Scientist: The target is a DUF2511 domain-containing protein from Pseudomonadaceae, possibly just one domain of it: MELNNLRPTLLSLALMAAAGCGSDAATDQAPNTETTQAKPGIVLISEEDFGDRWPFTQPEMHLTCLPGNAVVVMDVNSGVMYPVNGVANGKAQQMGMESLQTIWLENPNIEGTKISVGPIIEQGLSLCI

The starting binder is a nanobody, numbered sequentially along its chain: QVQLVESGGGLVQPGGRLRLSCAASGFTFSTYDLQWYRQSPGTERELVAAIYAGVGGTDYGDSVKGRFTISRDNAKTTVYLEMNSLKPEDTATYYCSAIYGTKAYWGRGTQVTVSS

The two are predicted to dock like this:
């Protein structure tokens, strides 16, 4: 049994947009990329966006990548930093970060474990320069 | 496409040691948590050990703490379980699991039998 999905049928005229002159590129630059702000690689992440994959006790966090590919989340109110990946953990004491354990939710489906931070790491690494 | 293949199981005498391996493919290994579970007939599945992506913490089941060590090699996309001071009650099928977000993948398991 073969299943064909619809290809993304981009507007043919959009591909022919080279014939359209003087158009503002901003209309096609709707935030499809992670970099829509002038902020230096700091993104608000939330339980609303992550759903059941959200691993933190707070409903929102700032996410950033520090030099050396160090992924960090920060409390949106207090600014307290928490390391998310191994590089960040290596800097944690030097930079006064708190242990991730203090905000890391237990996995409701796998007793004795924590909710995966894999998706957070993946997005954080996309912010690195 | 995701594959987890356990190996290293076998028959060993009480007090012996074994090292289990779980070779992984089909995903970005470094962002996944890796876990070992075990189950013997007539019992519920039991968490043996977990090693997390990122900060790299570990958790162990109470019955194996101090005797078993979980580790991972991201370059070889492999998770290990070093099993020391084995007891007859460690006899079980051991399963490797990989977790990303809310998704979990399971291997087919490898048998460990501790008997004289």
């Amino acid at each position: 049994m073969e299943l064909n999905n619809l290809r993304p049928t981009l507007l043919s005229l959009a591909l022919m947009a080279a014939a359209g002159c003087g158009s503002d590129a901003a209309t096609d630059q709707a935030p499809n990329t992670e970099t829509t702000q002038a902020k230096p690689g700091i993104v608000l992440i939330s339980e609303e966006d992550f759903g059941d994959r959200w691993p933190f006790t707070q409903p929102e966090m700032h996410l950033t990548c520090l030099p050396g590919n160090a992924v960090v989340v920060m409390d949106v109110n207090s600014g307290v930093m928490y390391p998310v990946n191994g590089v960040a953990n290596g800097k944690a004491q030097q930079m006064g970060m708190e242990s991730l354990q203090t905000i890391w939710l237990e996995n409701p489906n796998i007793e004795g474990t924590k909710i995966s931070v894999g998706p957070i790491i993946e997005q954080g690494l996309s912010l690195c320069i | 496409q995701v594959q987890l293949v356990e190996s290293g199981g076998g028959l060993v005498q009480p007090g012996g040691r074994l090292r289990l391996s779980c070779a992984a493919s089909g995903f970005t290994f470094s962002t996944y948590d890796l876990q070992w579970y075990r189950q013997s007939p007539g019992t519920e599945r039991e968490l043996v050990a977990a090693i997390y992506a990122g900060v790299g913490g570990t958790d162990y089941g109470d019955s194996v703490k101090g005797r078993f060590t979980i580790s991972r090699d991201n370059a070889k996309t492999t998770v290990y379980l070093e099993m020391n001071s084995l007891k007859p009650e460690d006899t079980a099928t051991y399963y490797c699991s990989a977790i990303y977000g809310t998704k979990a993948y399971w291997g087919r398991g490898t048998q460990v039998t501790v008997s004289s």

Where do they meet?

Colleague: Mostly on target loops. The binder's CDR2 lies against target Val84, Gly86, Asn89, Trp104, Thr113 and Lys114, while CDR3 reaches target Asp52, Arg53 and the stretch from Ser116 to Glu122. All structures and mutation effects here are computational predictions, with nothing measured.

Scientist: What happens with D33E and Y52E together?

Colleague: Binder Asp33, in CDR1, rests on target Ser116. Tyr52, in CDR2, lies against target Trp104, Thr113 and Lys114 and hydrogen-bonds to the Lys114 backbone. The predicted effect is strongly negative, and the binder has no reliable placement. Trading a buried ring for a charge is probably costly, though the longer Glu33 may contribute. The starting sequence remains the current lead.

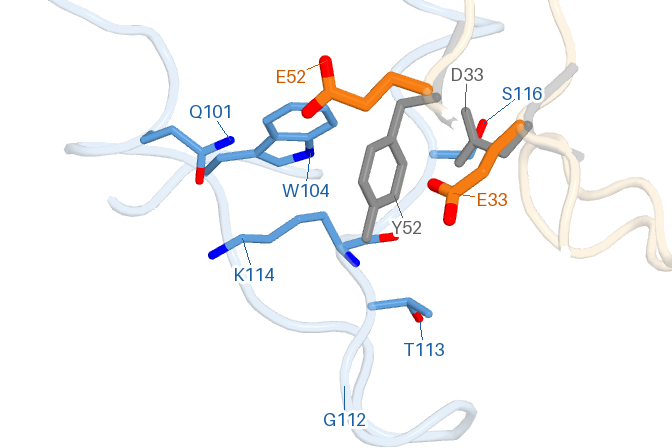
D33E and Y52E overlaid on the earlier pose near target Trp104, Lys114 and Ser116, with old side chains gray, new ones orange and target residues blue. Throughout, dashed lines are the polar contacts of just the one model drawn; a bond that most other predictions lack is treated as absent in the text.

Scientist: And A104P, in CDR3?

Colleague: Binder Ala104 has no consistent target contact. The mutation has a negative predicted effect. Proline grazes target Ile110, binder Val55 gains contacts with target Pro83 and Asn85, and Gly101 forms a backbone-to-backbone hydrogen bond with target Ser116, but Thr102 loses target Asp52. Proline's rigidity may shift the loop, although these contacts don't clearly explain the decline.

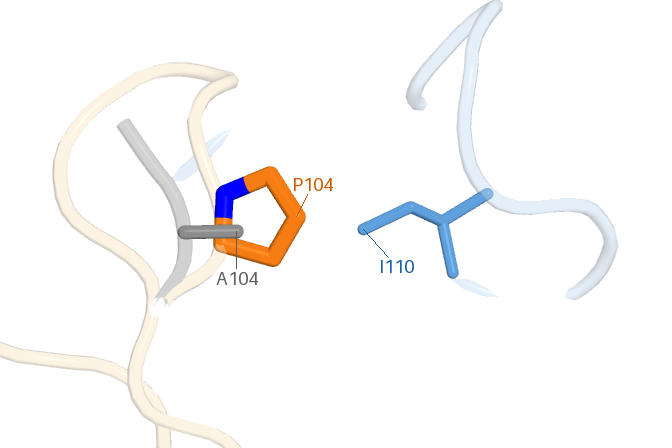
A104P beside target Ile110.

Scientist: What about reversing a charge with D59K?

Colleague: Binder Asp59, in CDR2, only brushes target Gly112. Here the predicted effect is very negative, leaving the binding mode uncertain. Repulsion from nearby target Lys114 is conceivable, but so light a contact says little about the cause.

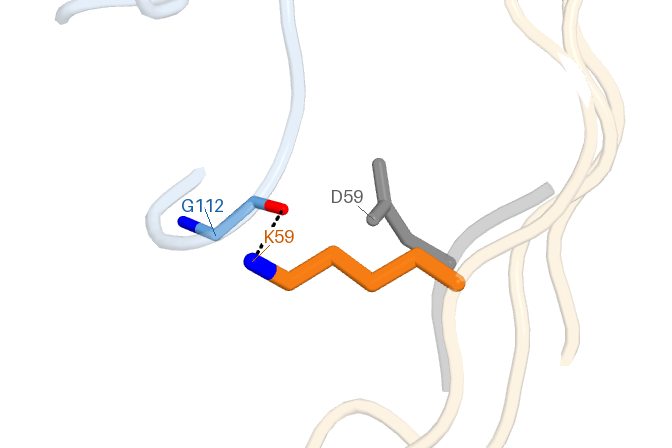
D59K near target Gly112.

Scientist: How does T102R fare?

Colleague: Binder Thr102, in CDR3, sits against target Asp52 and Arg53. Arginine brings a large negative predicted effect, with no dependable docked position. It could in principle pair with the aspartate, but may be too long for the space or repelled by Arg53.

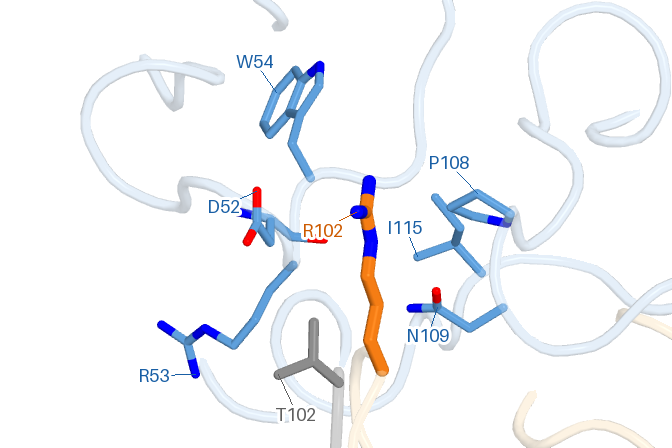
T102R overlaid on the earlier pose near target Asp52 and Arg53.

Scientist: What does G57L do?

Colleague: Binder Gly57, in CDR2, makes no lasting contact with the target. The predicted effect is positive. Leucine settles against target Gln101, Trp104 and Lys114, although binder Val55 loses its backbone hydrogen bond to target Val84. The leucine likely buries exposed surface on the tryptophan ring and the hydrocarbon parts of its neighbours. This design becomes the current lead.

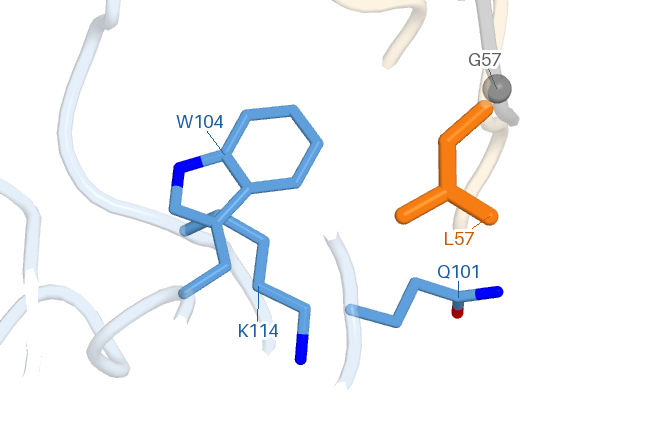
G57L with target Gln101, Trp104 and Lys114.

Scientist: On that background, what about T31N with Y52F?

Colleague: Binder Thr31, in CDR1, lightly touches target Gly118 and Ile121, and Tyr52 still lies on target Trp104 and bonds to the Lys114 backbone. The pair is strongly negative in the predictions, and no convincing complex emerges. Phenylalanine keeps the ring but lacks the hydroxyl, so that bond may matter. Asparagine could also be a poor neighbour for Ile121.

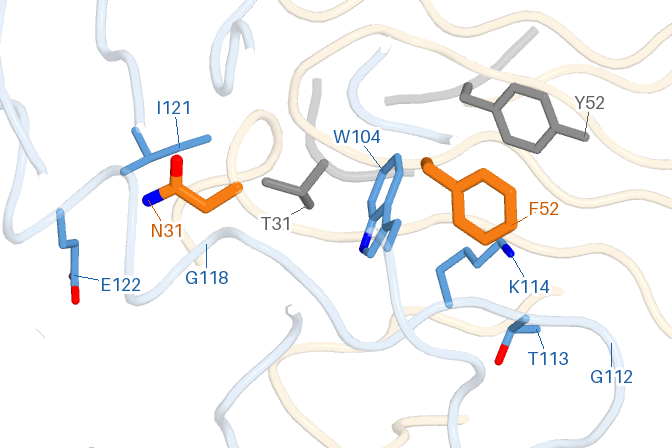
T31N and Y52F near target Trp104, Lys114, Gly118 and Ile121.

Scientist: And Y52Q with V55T?

Colleague: Binder Tyr52 has those same contacts, while Val55, also in CDR2, nestles against target Val84, Asn89 and Trp104. A large negative effect is predicted, with the binder's position unresolved. Glutamine can hydrogen-bond but has no ring, and threonine puts a hydroxyl in place of a methyl. Either could weaken the modelled packing around Trp104.

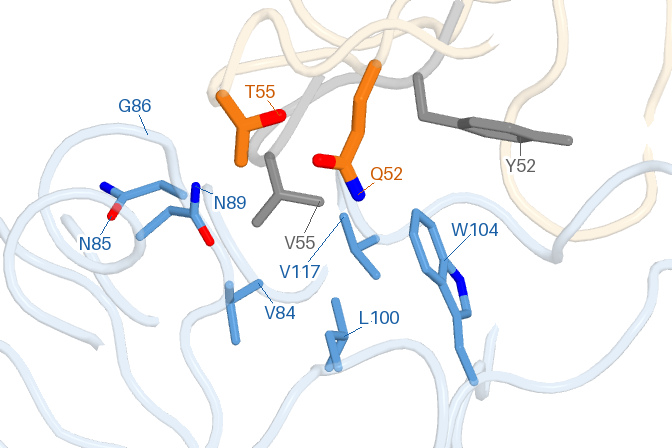
Y52Q and V55T near target Val84, Asn89 and Trp104.

Scientist: What if the CDR2 residues between those grow, with A53L and G54V?

Colleague: Binder Ala53 skims target Trp104, Val117 and Ile121. Gly54 shares a backbone hydrogen bond with target Gly86. The predicted effect is sharply negative, and the docking becomes unreliable. The backbones approach closely here, so there may be no room for one or both larger side chains.

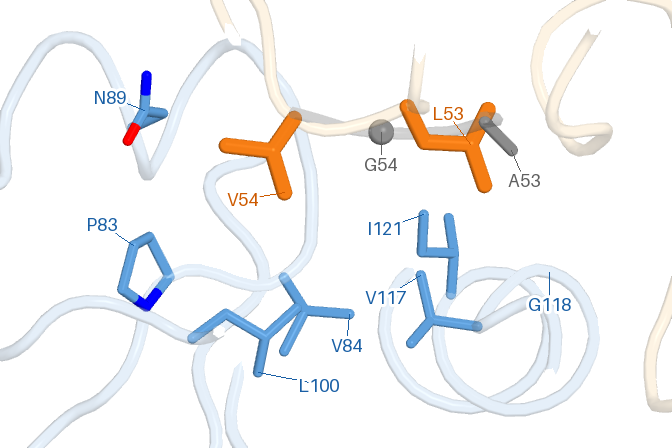
A53L and G54V near target Val84, Val117 and Ile121.

Scientist: How about G56D?

Colleague: Binder Gly56, in CDR2, has no regular partner on the target. Its replacement is predicted to have a negative effect. Aspartate just reaches target Asn89, while binder Leu57 loses target Lys114. The glycine may allow a turn that positions the leucine.

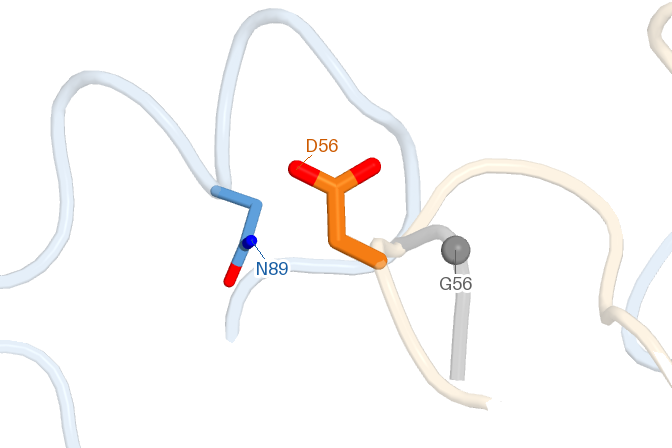
G56D beside target Asn89.

Scientist: In CDR1, what comes of S30R with T31F?

Colleague: Binder Ser30 makes no stable contact, and Thr31 only brushes target Gly118 and Ile121. Together the mutations have a positive predicted effect. Phe31 lies against target Ile121, Glu122 and Leu125, and Arg30 grazes Leu125. An aromatic ring plausibly suits this largely hydrophobic helix face, though neither mutation is tested alone. Both join Leu57 in the current lead.

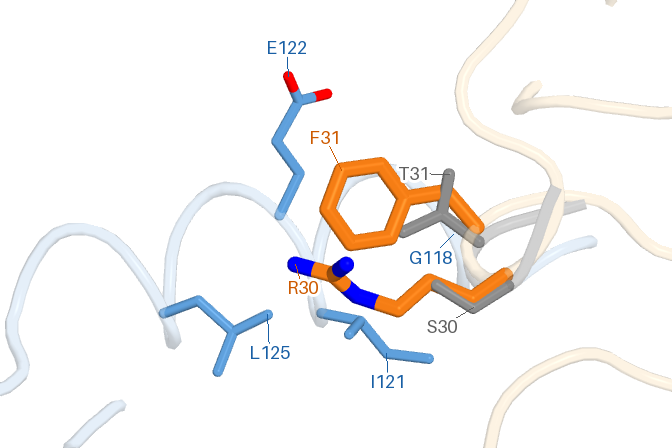
S30R and T31F by target Ile121, Glu122 and Leu125.

Scientist: What about A53V combined with G56D?

Colleague: Binder Ala53 now lightly touches target Val117 and Ile121, and Gly56 has no steady contact. The prediction is a strongly negative effect. Val53 presses more fully on those two residues, and Asp56 grazes target Asn89. However, binder Val55 loses target Val84, and Leu57 again loses target Lys114. CDR3 shifts too: Thr102 reaches target Pro108 and Asn109, and Gly101's bond to target Ser116 becomes backbone-to-backbone. The new contacts apparently don't offset a displaced CDR2. G56D was already unfavorable on the earlier lead, so valine's share is unclear.

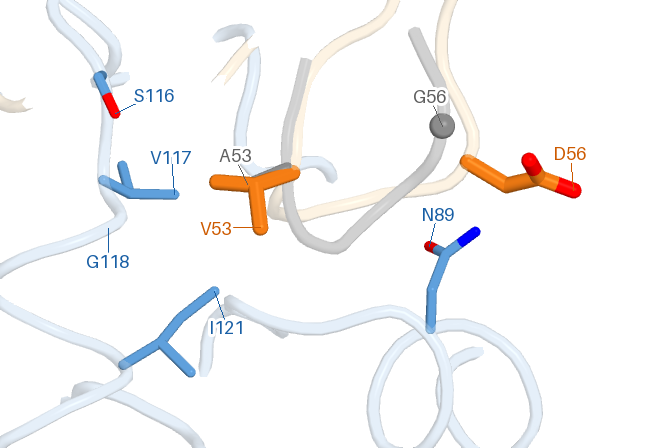
A53V and G56D near target Asn89, Val117 and Ile121.

Scientist: And T58I?

Colleague: Binder Thr58, in CDR2, doesn't consistently touch the target. The predicted effect is essentially neutral. Isoleucine finds no partner either, so its extra hydrophobic surface probably goes unused. The current lead keeps threonine.

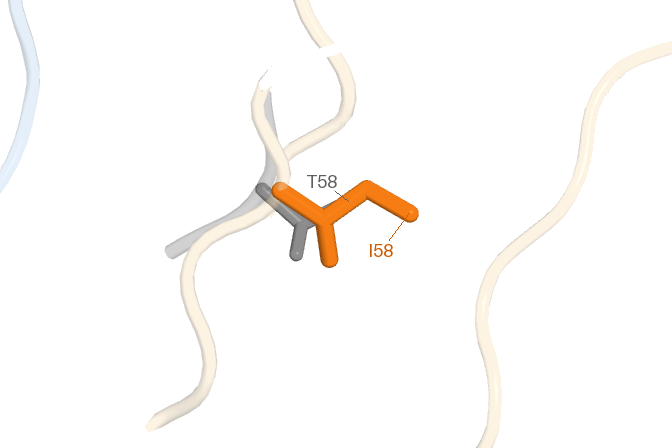
T58I, with no target residue close enough to be drawn.

Scientist: What happens with F31M and D33H?

Colleague: Binder Phe31 covers target Ile121, Glu122 and Leu125, and Asp33 meets target Ser116. This design's predicted effect is heavily negative, without a trustworthy bound arrangement. Methionine gives up the flat ring, while histidine adds bulk and removes a negative charge. Either could be responsible.

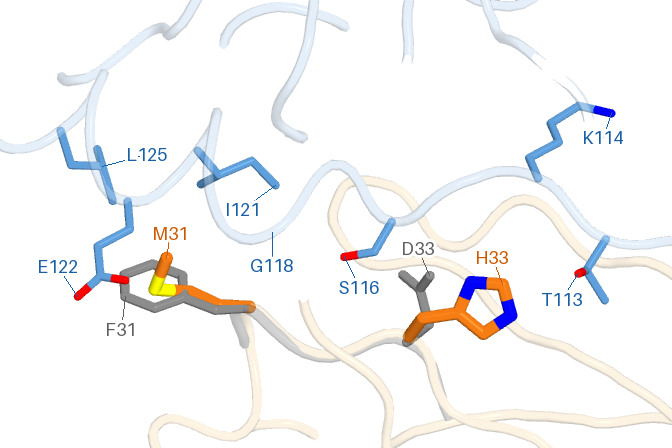
F31M and D33H overlaid on the earlier pose near target Ser116, Ile121, Glu122 and Leu125.

Scientist: Back in CDR2, how do G54A and V55Q do together?

Colleague: Binder Gly54 bonds to the target Gly86 backbone, and Val55 contacts target Val84, Asn89 and Trp104. The predictions show little net change. Ala54 rests on Trp104 in place of the Gly86 bond. Gln55 hydrogen-bonds to the target Pro83 backbone and lies along Asn85, Gly86 and Asn89, while binder Leu57 loses target Lys114. The loop seems to trade one set of contacts for a comparable one. The current lead stays.

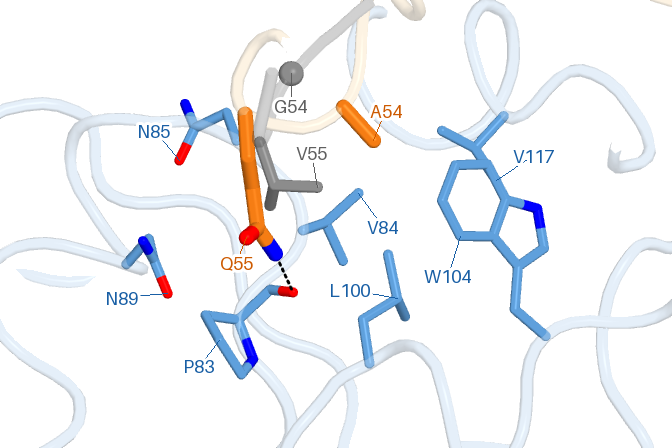
G54A and V55Q near target Pro83, Asn85, Asn89 and Trp104.

Scientist: And V55K with D59E?

Colleague: Binder Val55 sits among target Val84, Asn89 and Trp104, and Asp59 now skims target Gly112, Thr113 and Lys114. The effect is predicted to be very negative, and the binder's orientation is left uncertain. Partly burying a lysine charge could be expensive, but the longer acid at 59 may also fit badly.

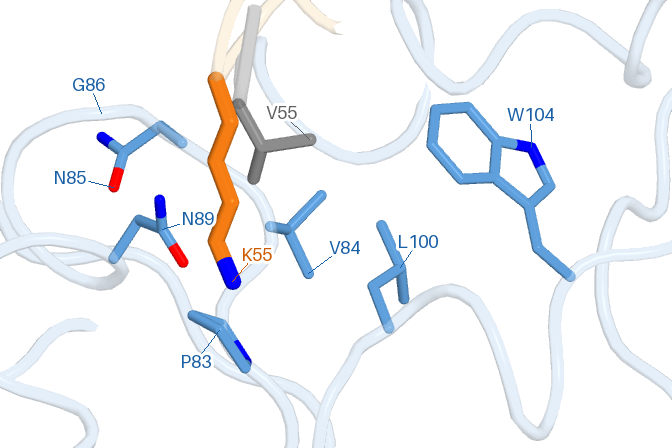
V55K overlaid on the earlier pose near target Val84, Asn89 and Trp104.

Scientist: What does G54A do by itself?

Colleague: It replaces the binder glycine that bonds to target Gly86, this time with Val55 in place. The predicted effect is strongly negative. Alanine loses that bond and only grazes target Val84, Asn85, Leu100, Trp104 and Ile121. Binder Asp33, Val55 and Leu57 lose target Ser116, Trp104 and Lys114, respectively. Even a methyl appears to push the loop out of position. Since the design with both Ala54 and Gln55 holds level, glutamine compensates in that setting, perhaps through its bond to target Pro83.

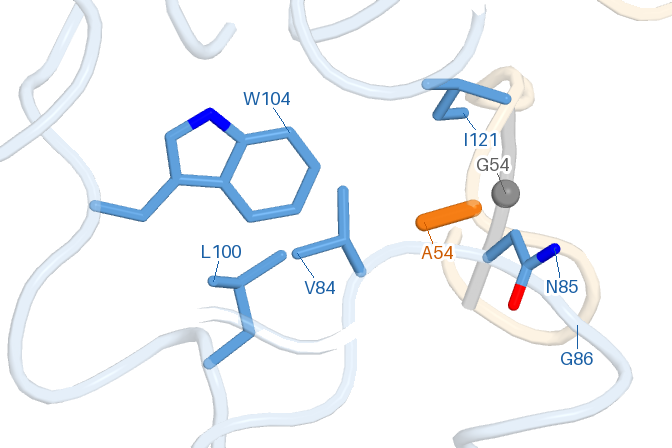
G54A among target Val84, Asn85, Gly86 and Trp104.

Scientist: How about F31Y with G54T?

Colleague: Binder Phe31 rests on target Ile121, Glu122 and Leu125, and Gly54 pairs with the target Gly86 backbone. A large negative effect is predicted, with no well-defined complex. Given the result for alanine beside Val55, branched threonine probably crowds the loop. The tyrosine hydroxyl can't be judged separately.

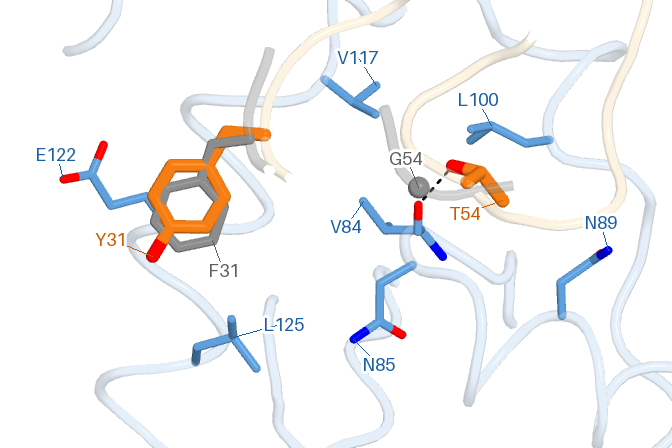
F31Y and G54T near target Val84, Asn85, Glu122 and Leu125.

Scientist: And Y52I with G101S?

Colleague: Binder Tyr52 contacts target Trp104, Thr113 and Lys114, and Gly101, in CDR3, hydrogen-bonds through its backbone to target Ser116. The predicted effect is severely negative, and the binder cannot be placed with confidence. Isoleucine offers neither ring nor hydroxyl, and serine may crowd the approach to Ser116. Their separate contributions are unknown.

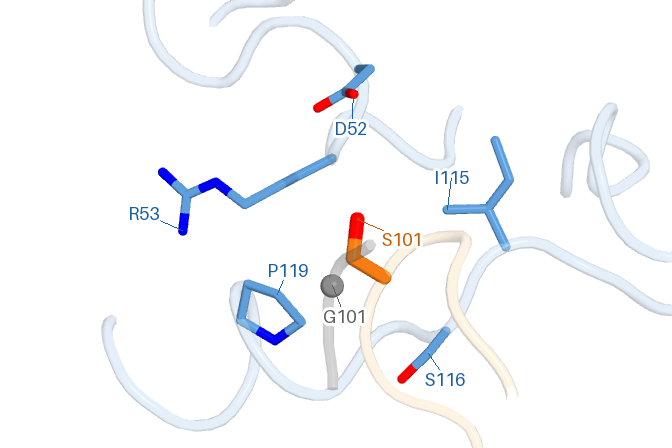
G101S near target Ile115, Ser116 and Pro119.

Scientist: Which design is best overall?

Colleague: The one carrying S30R, T31F and G57L. Its predicted improvement over the start is large, and its modelled interface is confident. The sequence is: QVQLVESGGGLVQPGGRLRLSCAASGFTFRFYDLQWYRQSPGTERELVAAIYAGVGLTDYGDSVKGRFTISRDNAKTTVYLEMNSLKPEDTATYYCSAIYGTKAYWGRGTQVTVSS

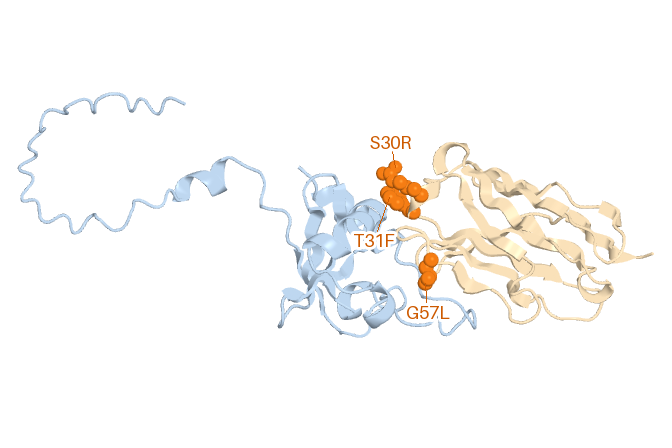
The whole final complex, with the target pale blue, the binder pale orange and the side chains that differ from the start as orange spheres.

Scientist: So what does this target want from a binder?

Colleague: The predictions favor covering two hydrophobic patches. Around target Trp104, that means binder Tyr52, with its ring and its bond to the Lys114 backbone, plus nonpolar Val55 and Leu57. On the helix bearing target Ile121 and Leu125, it means aromatic Phe31, seen to help only alongside Arg30. Every design replacing Tyr52 fares much worse, though each also carries another mutation.

They also favor glycines at binder 54, for the backbone bond to target Gly86, and at 56, probably for loop shape. Ala54 is tolerated only with Gln55 among these designs. The best design retains binder Asp33 and Gly101 at target Ser116, compact Thr102 at target Asp52 and Arg53, and framework Leu47 on target Thr113. Binder Tyr100, never varied, rests on target Gly118 and Pro119 and hydrogen-bonds to Glu122.

The predictions argue against lysine at binder 59, arginine at 102, aspartate at 56 and proline at 104, and, less certainly, against bulk at 53 or charge at 52 and 55. Added contacts seem to help only when they leave the rest of the interface largely in place.